Editing an antibody against RuvA

The target is Holliday junction branch migration complex subunit RuvA from Salinibacter ruber.

Target sequence: MIDYVSGTLVDKTTDSALVDVNGLGYRVHVPTSTYKRLPDTDEEVTLHTYHYLREDDESLYGFATKAERTVFETMTGVSRVGPKLALSALSAMTPTELRDHVMEGDKSRLTQISGVGTKTADRLIVELRDRLADLDVLEDTSPLSGGSDARAEARADALEALTELGLSKADAERSIRQVLRDNAGIQSADELVRRALKADQE

Starting antibody Fv, with heavy chain (HC) and light chain (LC) each numbered sequentially: VH: QVQLQESGPGLVRPSQTLSLTCTVSGYSISSGYYWSWVRQPPGRGLEWIGYIYYSGSTDYNPSLKSRVTMLRDTSKNQFSLRLSSVTAADTAVYYCARDSYTYGSGDYYEPFDYWGQGSLVTVSS VL: DIQMTQSPSSLSASVGDRVTITCRASQSISSYLNWYQQKPGKAPKLLIYAASSLQSGVPSRFSGSGSGTDFTFTISSLQPEDIATYYCQQSYDTPLTFGQGTKVEIK

A model of the two together, with the target as the first chain:
């Protein structure tokens, strides 16, 4: 099982990335949201991957965040939802937006995803609800070049600190998400906490 | 064994509301599937009215959407149809049906696998 | 809305004859097509789902084929108990829609 690929970005298209890992070229299918975050060619990139295996098909799918991979994996487990539809969902909305619409039962918003009709939207709402409840909702909008582990750790540390300071997990996640929507480049847990507490006081 | 049975008045006056109930046995309507109403005017073809999903979510045929409400009573294992402002054009046999999914050719397909016996509703003065 | 056009509207055939009914969708519906049999005064009964898959308990003389927009239902050897109206129905998208029906009679 290939859990991630890390190497030099050799080529990219709107729906794929070719990553050279010590002489092995991995072509990785990506949603538009991940494509937009890919660095320039010849730069280093790390993608979280899902190895899709079927009797007559083998494909590698790649994502900027673990949350995106979790959404993809969870969606492809839903009846009548294949990889193409799951990539369409991630191209249309963030993992956080998808979880929120699923938790709220917002069928009209889900049907805006290409290939999702009303019956599929009903199915998504029911089947994804519990599987996405624990999804890491902290969006990472930064470029993929080399820094994703540090930013993820800073967000986890900030979430823990805010909950230790008395915010509910939901309130802390919401505050951090708001700060990051306004300031995508923050990589310090201390700065996240400081700004999230200011936002909460508003 | 799953069974569906329609019940309700057989005669409704124009402009009134048609109300039908489907009682399901052998499966809980809150545990799975889509639960549909389908109607058939005398001597005519079949028209899908709408479904209620096991989550409670509904979708209705656009041709009828402004006049249709579907509800369920999970404690009685029933789902119901209300069609308002009826006219003679609404005279039909009304069927409830389970809208199943069935695995085939590496995919899931959603036929109507169980049907009620049908209930004729006549709209007449 | 996906319109289903069924042909012919009626037919007469002898016992033992091969009977063919066609159904055309106004857009591609992949293989999301079902066939039902309806006898007078009775509810429809599912015969074929997924264009070609035989429902459990349905005799093997019934078959279906096609994908995309053009579908065919066949009774290989017509029996007296097969007198009914047959409907195709798409399950690709809502509103779910049926063909107009084909009435099959014995000569």
């Amino acid at each position: 099982m290939i859990d991630y690929v890390s190497g030099t970005l050799v080529d990219k298209t709107t729906d794929s990335a070719l990553v050279d890992v010590n002489g092995l070229g991995y072509r990785v299918h990506v949603p538009t949201s991940t494509y937009k975050r890919l660095p320039d060619t010849d730069e280093e990139v790390t993608l979280h991957t899902y190895h899709y295996l079927r009797e007559d098909d083998e494909s590698l799918y790649g994502f900027a965040t673990k949350a995106e991979r979790t959404v993809f994996e969870t969606m492809t487990g839903v009846s009548r939802v294949g990889p193409k539809l799951a990539l369409s969902a991630l191209s249309a909305m963030t993992p956080t937006e998808l979880r929120d619409h699923v938790m709220e039962g917002d069928k009209s918003r889900l049907t805006q995803i290409s290939g999702v009709g009303t019956k599929t939207a009903d199915r998504l709402i029911v089947e994804l609800r519990d599987r996405l409840a624990d999804l890491d909702v902290l969006e990472d909008t930064s470029p993929l070049s080399g820094g994703s582990d540090a930013r993820a750790e800073a967000r986890a540390d900030a979430l823990e600190a805010l909950t230790e300071l008395g915010l509910s997990k939901a309130d802390a996640e919401r505050s951090i998400r708001q700060v990051l929507r306004d300031n995508a480049g923050i990589q310090s847990a201390d700065e996240l906490v400081r700004r999230a507490l200011k936002a909460d006081q508003e | 064994q799953v069974q569906l049975q329609e019940s309700g008045p057989g005669l409704v006056r124009p402009s009134q509301t048609l109300s039908l109930t489907c009682t399901v046995s052998g499966y809980s309507i809150s545990s799975g599937y889509y639960w549909s109403w389908v109607r058939q005017p005398p001597g005519r073809g079949l028209e899908w009215i709408g479904y209620i999903y096991y989550s409670g979510s509904t979708d209705y045929n656009p041709s009828l959407k402004s006049r249709v409400t579907m509800l369920r009573d999970t404690s009685k294992n029933q789902f119901s149809l209300r069609l308002s402002s009826v006219t003679a054009a609404d005279t039909a046999v009304y069927y409830c049906a389970r809208d199943s999914y069935t695995y085939g050719s590496g995919d899931y397909y959603e036929p109507f696998d169980y049907w009620g016996q049908g209930s004729l509703v006549t709209v007449s003065s | 809305d996906i319109q289903m056009t069924q042909s012919p509207s009626s037919l007469s055939a002898s016992v033992g004859d091969r009977v063919t009914i066609t159904c055309r969708a106004s857009q591609s519906i992949s293989s999301y097509l079902n066939w039902y049999q309806q006898k007078p005064g009775k509810a429809p009964k599912l015969l074929i789902y997924a264009a070609s898959s035989l429902q459990s308990g349905v005799p093997s003389r019934f078959s279906g084929s096609g994908s995309g927009t053009d579908f065919t239902f066949t009774i290989s050897s017509l029996q007296p108990e097969d007198i009914a109206t047959y409907y195709c129905q798409q399950s690709y998208d809502t509103p779910l829609t049926f063909g107009q029906g084909t009435k099959v009679e014995i000569k």

Every structure and outcome here comes from computational prediction rather than measurement.

Step 1. Problem: Does changing HC tyrosine 53 to lysine and serine 55 to methionine undermine the starting design's predicted binding?

Solution: Yes, severely. In CDR-H2, Tyr53 rests against target Asp122, Arg123 and Val126, while HC Ser55 grazes Val126. The variant cannot be placed reliably. Trading a ring for a positive charge near Arg123 may be responsible, though neither edit is isolated.

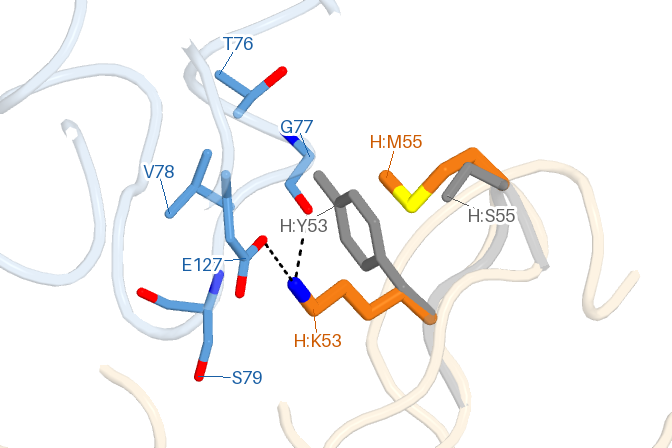
HC tyrosine 53 to lysine and serine 55 to methionine, overlaid in the new pose, with old side chains gray, new ones orange, and target Thr76 to Ser79 and Glu127 blue. The close-ups each come from a single predicted structure, whose polar contacts are dashed; some don't hold up in repeat predictions, and the text doesn't count them.

Step 2. Problem: Predict which way affinity shifts on changing HC tyrosine 33 to aspartate and glutamate 110 to asparagine.

Solution: Probably downward, though the prediction is uncertain. HC Tyr33 has no stable contact, but Glu110 in CDR-H3 forms salt bridges with target Lys119 and Arg123, which neutral asparagine cannot do. No convincing pose emerges, and both edits are dropped.

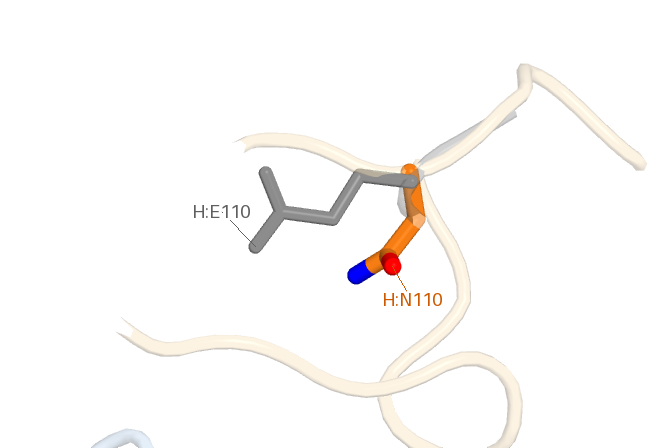
HC glutamate 110 to asparagine, overlaid in the new pose.

Step 3. Problem: Is the variant with HC tyrosine 51 to arginine and LC serine 91 to tyrosine predicted to bind worse?

Solution: Yes, far worse. HC Tyr51 lies against target Lys119 and hydrogen-bonds to Asp122, while LC Ser91 brushes target Arg80. The variant has no dependable pose, perhaps because the new arginine repels Lys119 or the new tyrosine lacks room.

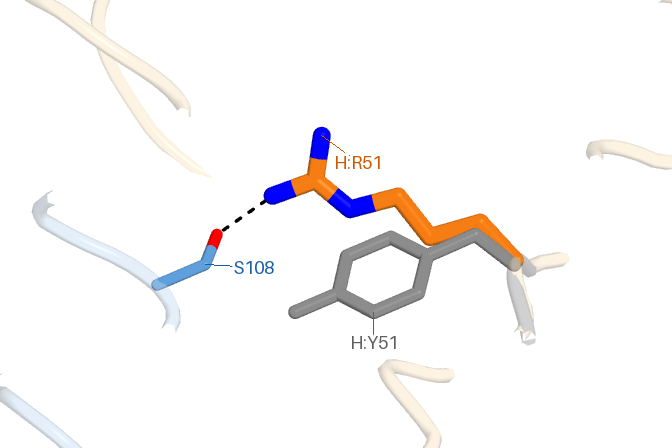
HC tyrosine 51 to arginine, overlaid in the new pose, with target Ser108.

Step 4. Problem: State whether changing HC aspartate 59 to threonine and threonine 102 to tyrosine is favourable or unfavourable for binding.

Solution: Strongly favourable in the prediction, and this becomes the working design. HC Asp59 sits against target Thr118, whereas Thr59 just reaches target Asp122. HC position 102 makes no lasting contact either way.

Elsewhere, HC Tyr53 gains a hydrogen bond to target Glu127, and HC Tyr103 and Tyr108 engage target Arg54, while HC Tyr53 and Ser57 let go of Asp122. Removing a negative charge near Asp122 may help, but neither edit can claim the credit alone.

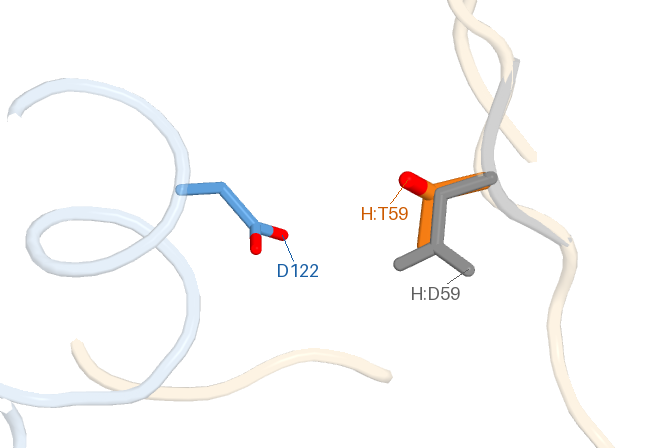
HC aspartate 59 to threonine, overlaid in the new pose, with target Asp122.

Step 5. Problem: Does HC tyrosine 108 to glutamate undermine what the working design does well?

Solution: Yes, predicted binding falls sharply. This CDR-H3 tyrosine hydrogen-bonds to target Arg54 and covers Arg80, Val81 and Gly82. Glutamate yields no reliable pose despite the nearby arginines, suggesting that charge cannot replace the ring's broad surface.

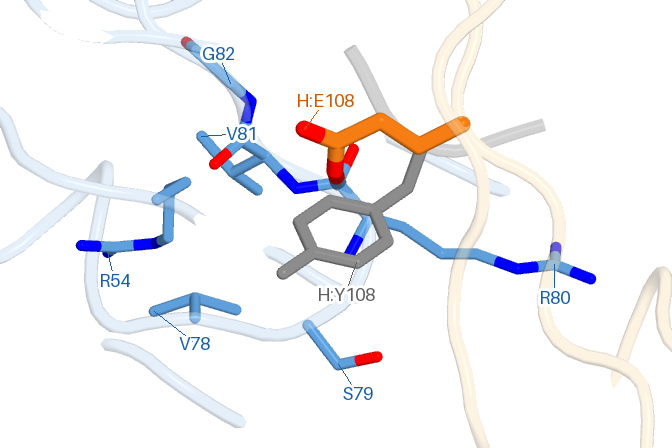
HC tyrosine 108 to glutamate, with target Arg54 and Val78 to Gly82.

Step 6. Problem: Predict which way affinity shifts on changing LC serine 91 to tyrosine and leucine 96 to tyrosine.

Solution: Downward; predicted affinity drops steeply. Both CDR-L3 residues only skim target Lys119, and with the tyrosines the complex is uncertain. Bulky rings may crowd that lysine or the neighbouring antibody loops.

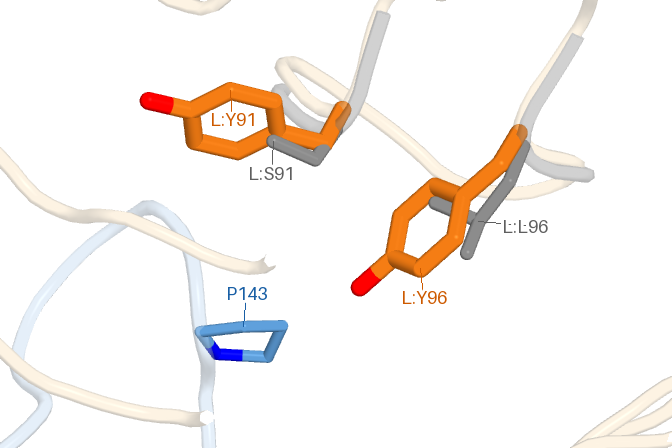
LC serine 91 to tyrosine and leucine 96 to tyrosine, overlaid in the new pose, with target Pro143.

Step 7. Problem: Is the variant with HC glycine 104 to threonine and serine 105 to lysine worse at binding than the working design?

Solution: No, they are predicted to be comparable, and the pair is not kept. Before and after, HC position 104 has no stable contact and 105 grazes target Lys84. HC Tyr34 and LC Tyr32 gain hydrogen bonds, possibly balancing those that HC Tyr53 and Tyr54 lose with target Glu127.

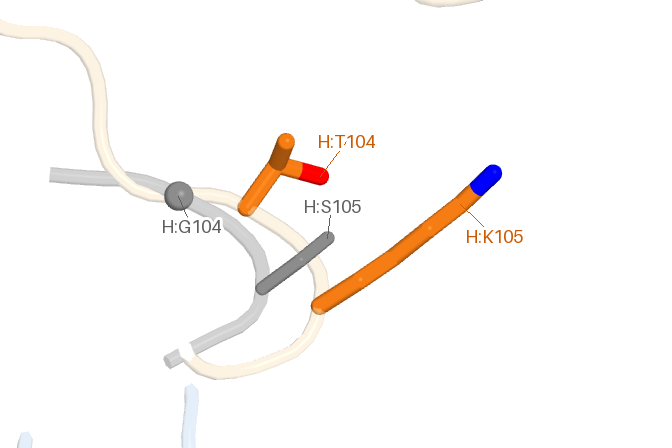
HC glycine 104 to threonine and serine 105 to lysine.

Step 8. Problem: State whether LC tyrosine 92 to serine is favourable or unfavourable for binding.

Solution: Unfavourable, as modelled. LC Tyr92 lies along target Gly115, Val116 and Gly117, and its backbone hydrogen-bonds to that of Thr118 and Lys119. Serine keeps only faint contact with Gly117 and Thr118, so the ring may hold the backbones together. New contacts elsewhere do not compensate.

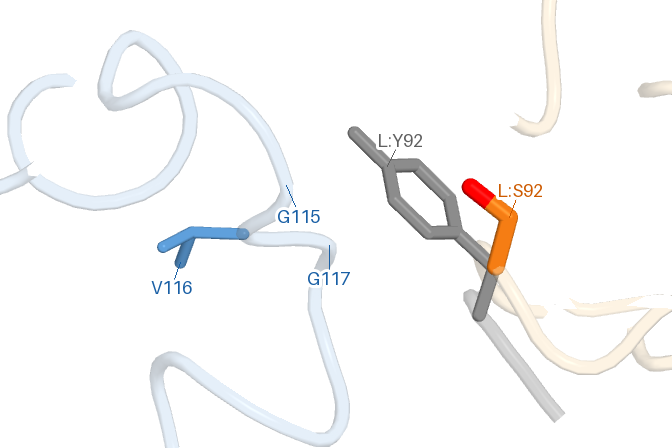
LC tyrosine 92 to serine, with target Gly115, Val116 and Gly117.

Step 9. Problem: Does HC glycine 104 to threonine, on its own, undermine the working design?

Solution: No, it improves predicted binding and is kept. Neither residue contacts the target consistently, so contacts do not explain the gain. Replacing flexible glycine might steady CDR-H3, and HC Lys105 seems to cancel the benefit in step 7.

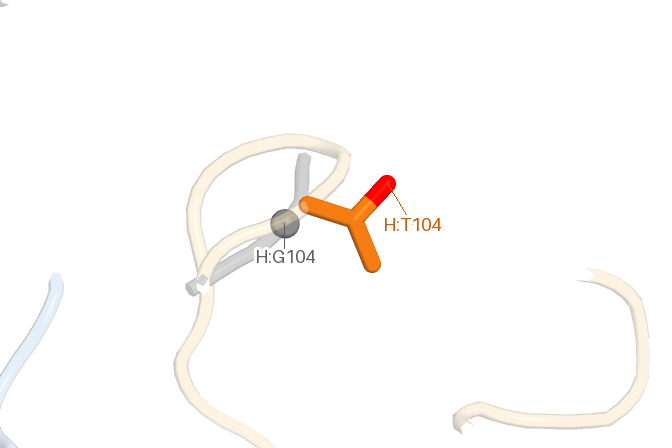
HC glycine 104 to threonine.

Step 10. Problem: Predict the direction in which LC leucine 96 to tyrosine shifts affinity.

Solution: Downward; a large drop is expected. Leucine's light touch on target Lys119 gives way to an unsettled complex. This edit is damaging even without its partner from step 6, perhaps because the ring does not fit.

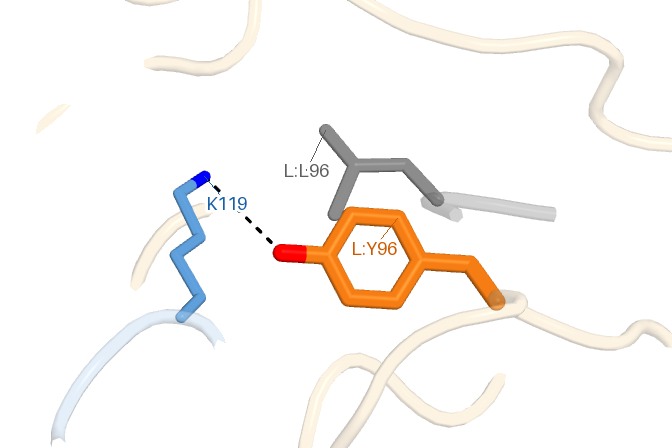
LC leucine 96 to tyrosine, with target Lys119.

Step 11. Problem: Is the variant with HC glycine 32 to aspartate, HC serine 100 to aspartate and LC serine 91 to aspartate predicted to bind worse?

Solution: Yes, much worse. The original residues make little or no contact, and the aspartates all form salt bridges: HC Asp32 with target Arg80 and Arg123, HC Asp100 with Arg80, and LC Asp91 with target Lys119.

However, the pose shifts. HC Tyr103 loses its contact with target Arg54 and hydrogen bond to Asp57, and HC Gly106 loses its backbone bond to target Lys84. These losses may outweigh the new charge pairs.

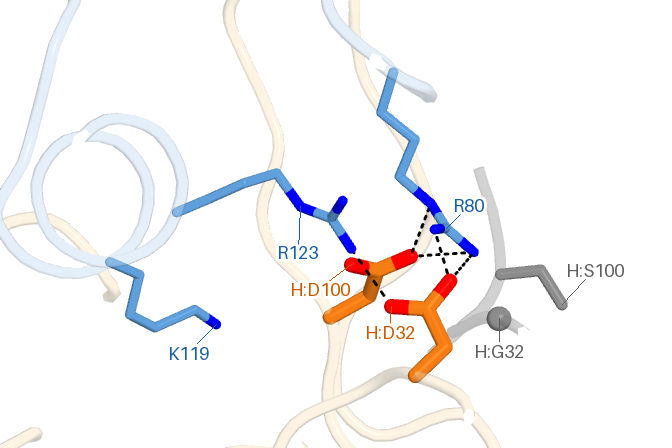
HC glycine 32 to aspartate and serine 100 to aspartate, with target Arg80, Lys119 and Arg123.

Step 12. Problem: State whether HC tyrosine 101 to tryptophan is favourable or unfavourable for binding.

Solution: Slightly favourable by prediction, so it joins the working design. Either ring in this CDR-H3 position leans on target Arg80. Aromatic faces suit arginine's flat, charged tip, but the unchanged contact does not explain tryptophan's edge.

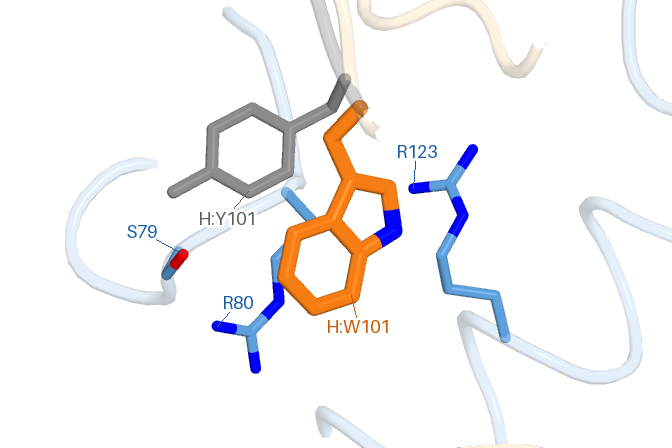
HC tyrosine 101 to tryptophan, with target Ser79, Arg80 and Arg123.

Step 13. Problem: Does changing HC tyrosine 53 to lysine, serine 55 to tyrosine and aspartate 107 to glutamate, plus LC aspartate 93 to histidine, undermine the working design?

Solution: Yes, predicted binding suffers greatly. HC Ser55 makes little contact, but HC Tyr53 hydrogen-bonds to target Glu127, HC Asp107 to the backbone of target Leu85, and LC Asp93 to that of target Thr118. No trustworthy pose remains, and the blame cannot be divided.

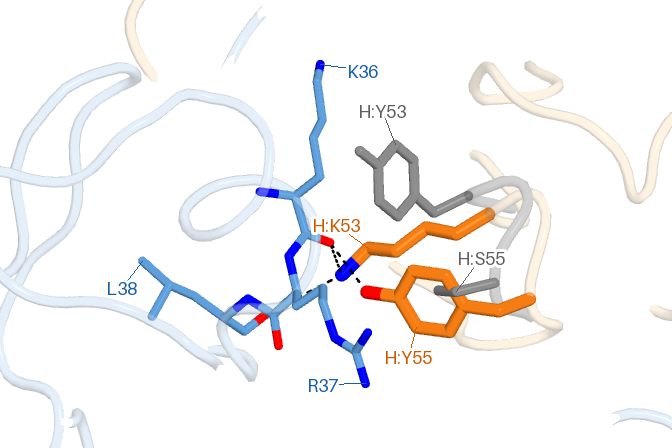
HC tyrosine 53 to lysine and serine 55 to tyrosine, overlaid in the new pose, with target Lys36, Arg37 and Leu38.

Step 14. Problem: Is the variant with HC serine 57 to arginine and tryptophan 101 to tyrosine worse at binding?

Solution: No, the predictions are comparable, and the working design stands. HC Arg57 just reaches target Val126, where serine has no regular contact, and either ring at HC position 101 meets target Arg80.

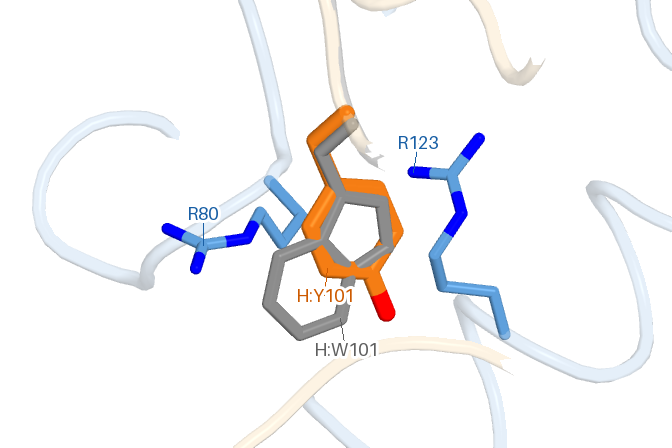
HC tryptophan 101 to tyrosine, with target Arg80 and Arg123.

Step 15. Problem: State whether changing HC tyrosine 53 to isoleucine, aspartate 107 to leucine and tyrosine 108 to methionine, plus LC aspartate 93 to glutamate, is favourable or unfavourable.

Solution: Highly unfavourable for predicted binding. HC Ile53 merely grazes target Val126 and loses the bond to Glu127. HC Leu107 still meets target Lys84, but its side chain cannot hydrogen-bond to Leu85. HC Met108 lies against target Arg80 and Arg123, leaving Val81 and Gly82, and LC Glu93 loses the bond to target Thr118. Together, these suggest that shape and precise polar reach matter.

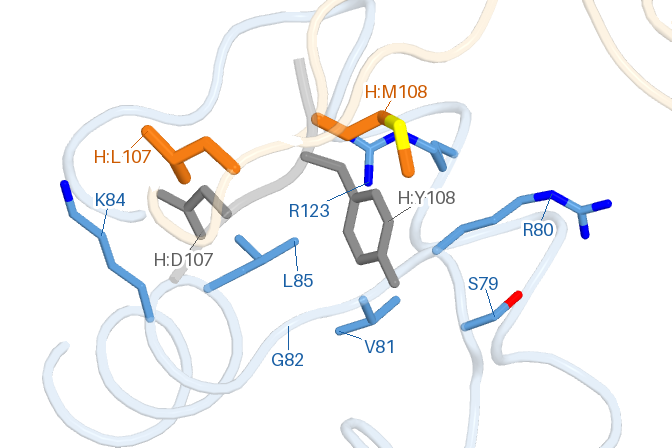
HC tyrosine 108 to methionine and aspartate 107 to leucine, with target Ser79 to Gly82, Lys84, Leu85 and Arg123.

Step 16. Problem: Does changing HC glycine 32 to aspartate, serine 100 to aspartate, tryptophan 101 to tyrosine and threonine 104 to valine undermine the working design?

Solution: No, it builds slightly on its predicted binding, and all four edits are kept. Asp32 in CDR-H1 gains a salt bridge to target Arg80, and HC Tyr101 maintains the ring contact there. HC positions 100 and 104 still lack stable contacts. HC Asp99 and Glu110 also bridge to Arg80, giving up some contact with target Lys119.

The contrast with step 11 casts suspicion on LC Asp91, although the variants also differ at HC position 104.

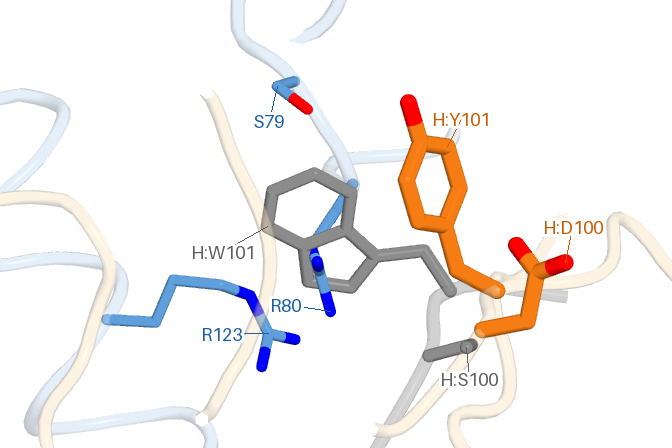
HC tryptophan 101 to tyrosine and serine 100 to aspartate, with target Ser79, Arg80 and Arg123.

Step 17. Problem: Predict which way affinity shifts on changing HC aspartate 99 to glutamine, tyrosine 103 to leucine and aspartate 107 to glutamine.

Solution: Downward; predicted affinity falls a long way. HC Asp99 pairs with target Arg80, HC Tyr103 nestles among target Tyr52, Arg54, Asp57 and Pro83, and HC Asp107 holds target Lys84 and Leu85. Losing the charges and the ring together may be why no credible pose survives.

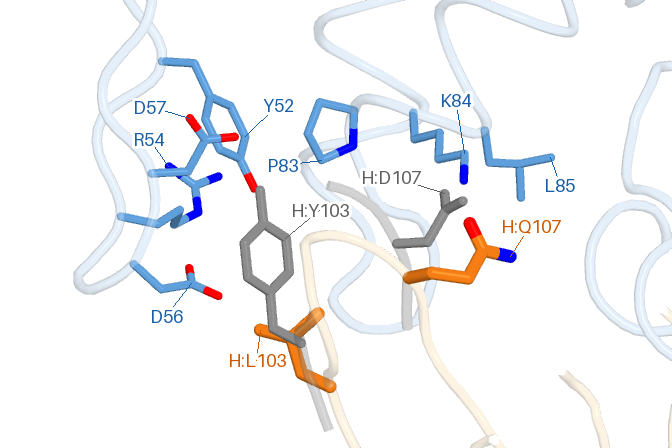
HC tyrosine 103 to leucine and aspartate 107 to glutamine, with target Tyr52, Arg54, Asp57 and Pro83 to Leu85.

The best design is the one from step 16, predicted to bind far better than the start: VH: QVQLQESGPGLVRPSQTLSLTCTVSGYSISSDYYWSWVRQPPGRGLEWIGYIYYSGSTTYNPSLKSRVTMLRDTSKNQFSLRLSSVTAADTAVYYCARDDYYYVSGDYYEPFDYWGQGSLVTVSS VL: DIQMTQSPSSLSASVGDRVTITCRASQSISSYLNWYQQKPGKAPKLLIYAASSLQSGVPSRFSGSGSGTDFTFTISSLQPEDIATYYCQQSYDTPLTFGQGTKVEIK

It carries HC glycine 32 to aspartate, aspartate 59 to threonine, serine 100 to aspartate, threonine 102 to tyrosine and glycine 104 to valine, and its interface is modelled with confidence.

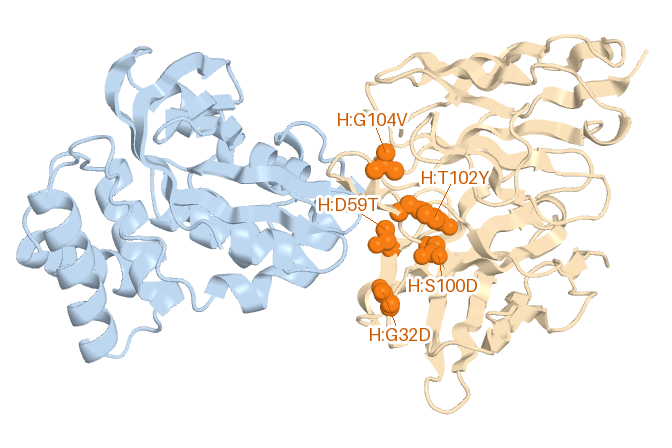
The final complex, with the target pale blue, the antibody pale orange and side chains that differ from the start as orange spheres.

Against RuvA, the predictions favour well-placed acids: HC Asp32, Asp99 and Glu110 around target Arg80, with Glu110 also reaching Lys119 and Arg123. They favour keeping the short HC Asp107 and LC Asp93 for bonds to the target backbone. Aromatic rings supply much of the remaining surface, with HC Tyr34, Tyr51, Tyr53 and Tyr54 along the target helix from Lys119 to Glu127, HC Tyr103 and Tyr108 by target Arg54, and LC Tyr92 on target Gly115 to Gly117. HC position 101 accepts tyrosine or tryptophan.

The clearest predicted gains come at positions left with little direct contact, HC 59 and 102 together and HC 104 alone. The predictions argue against stripping rings from the interface, putting tyrosine at LC position 96, or adding salt bridges at the cost of the existing CDR-H3 contacts.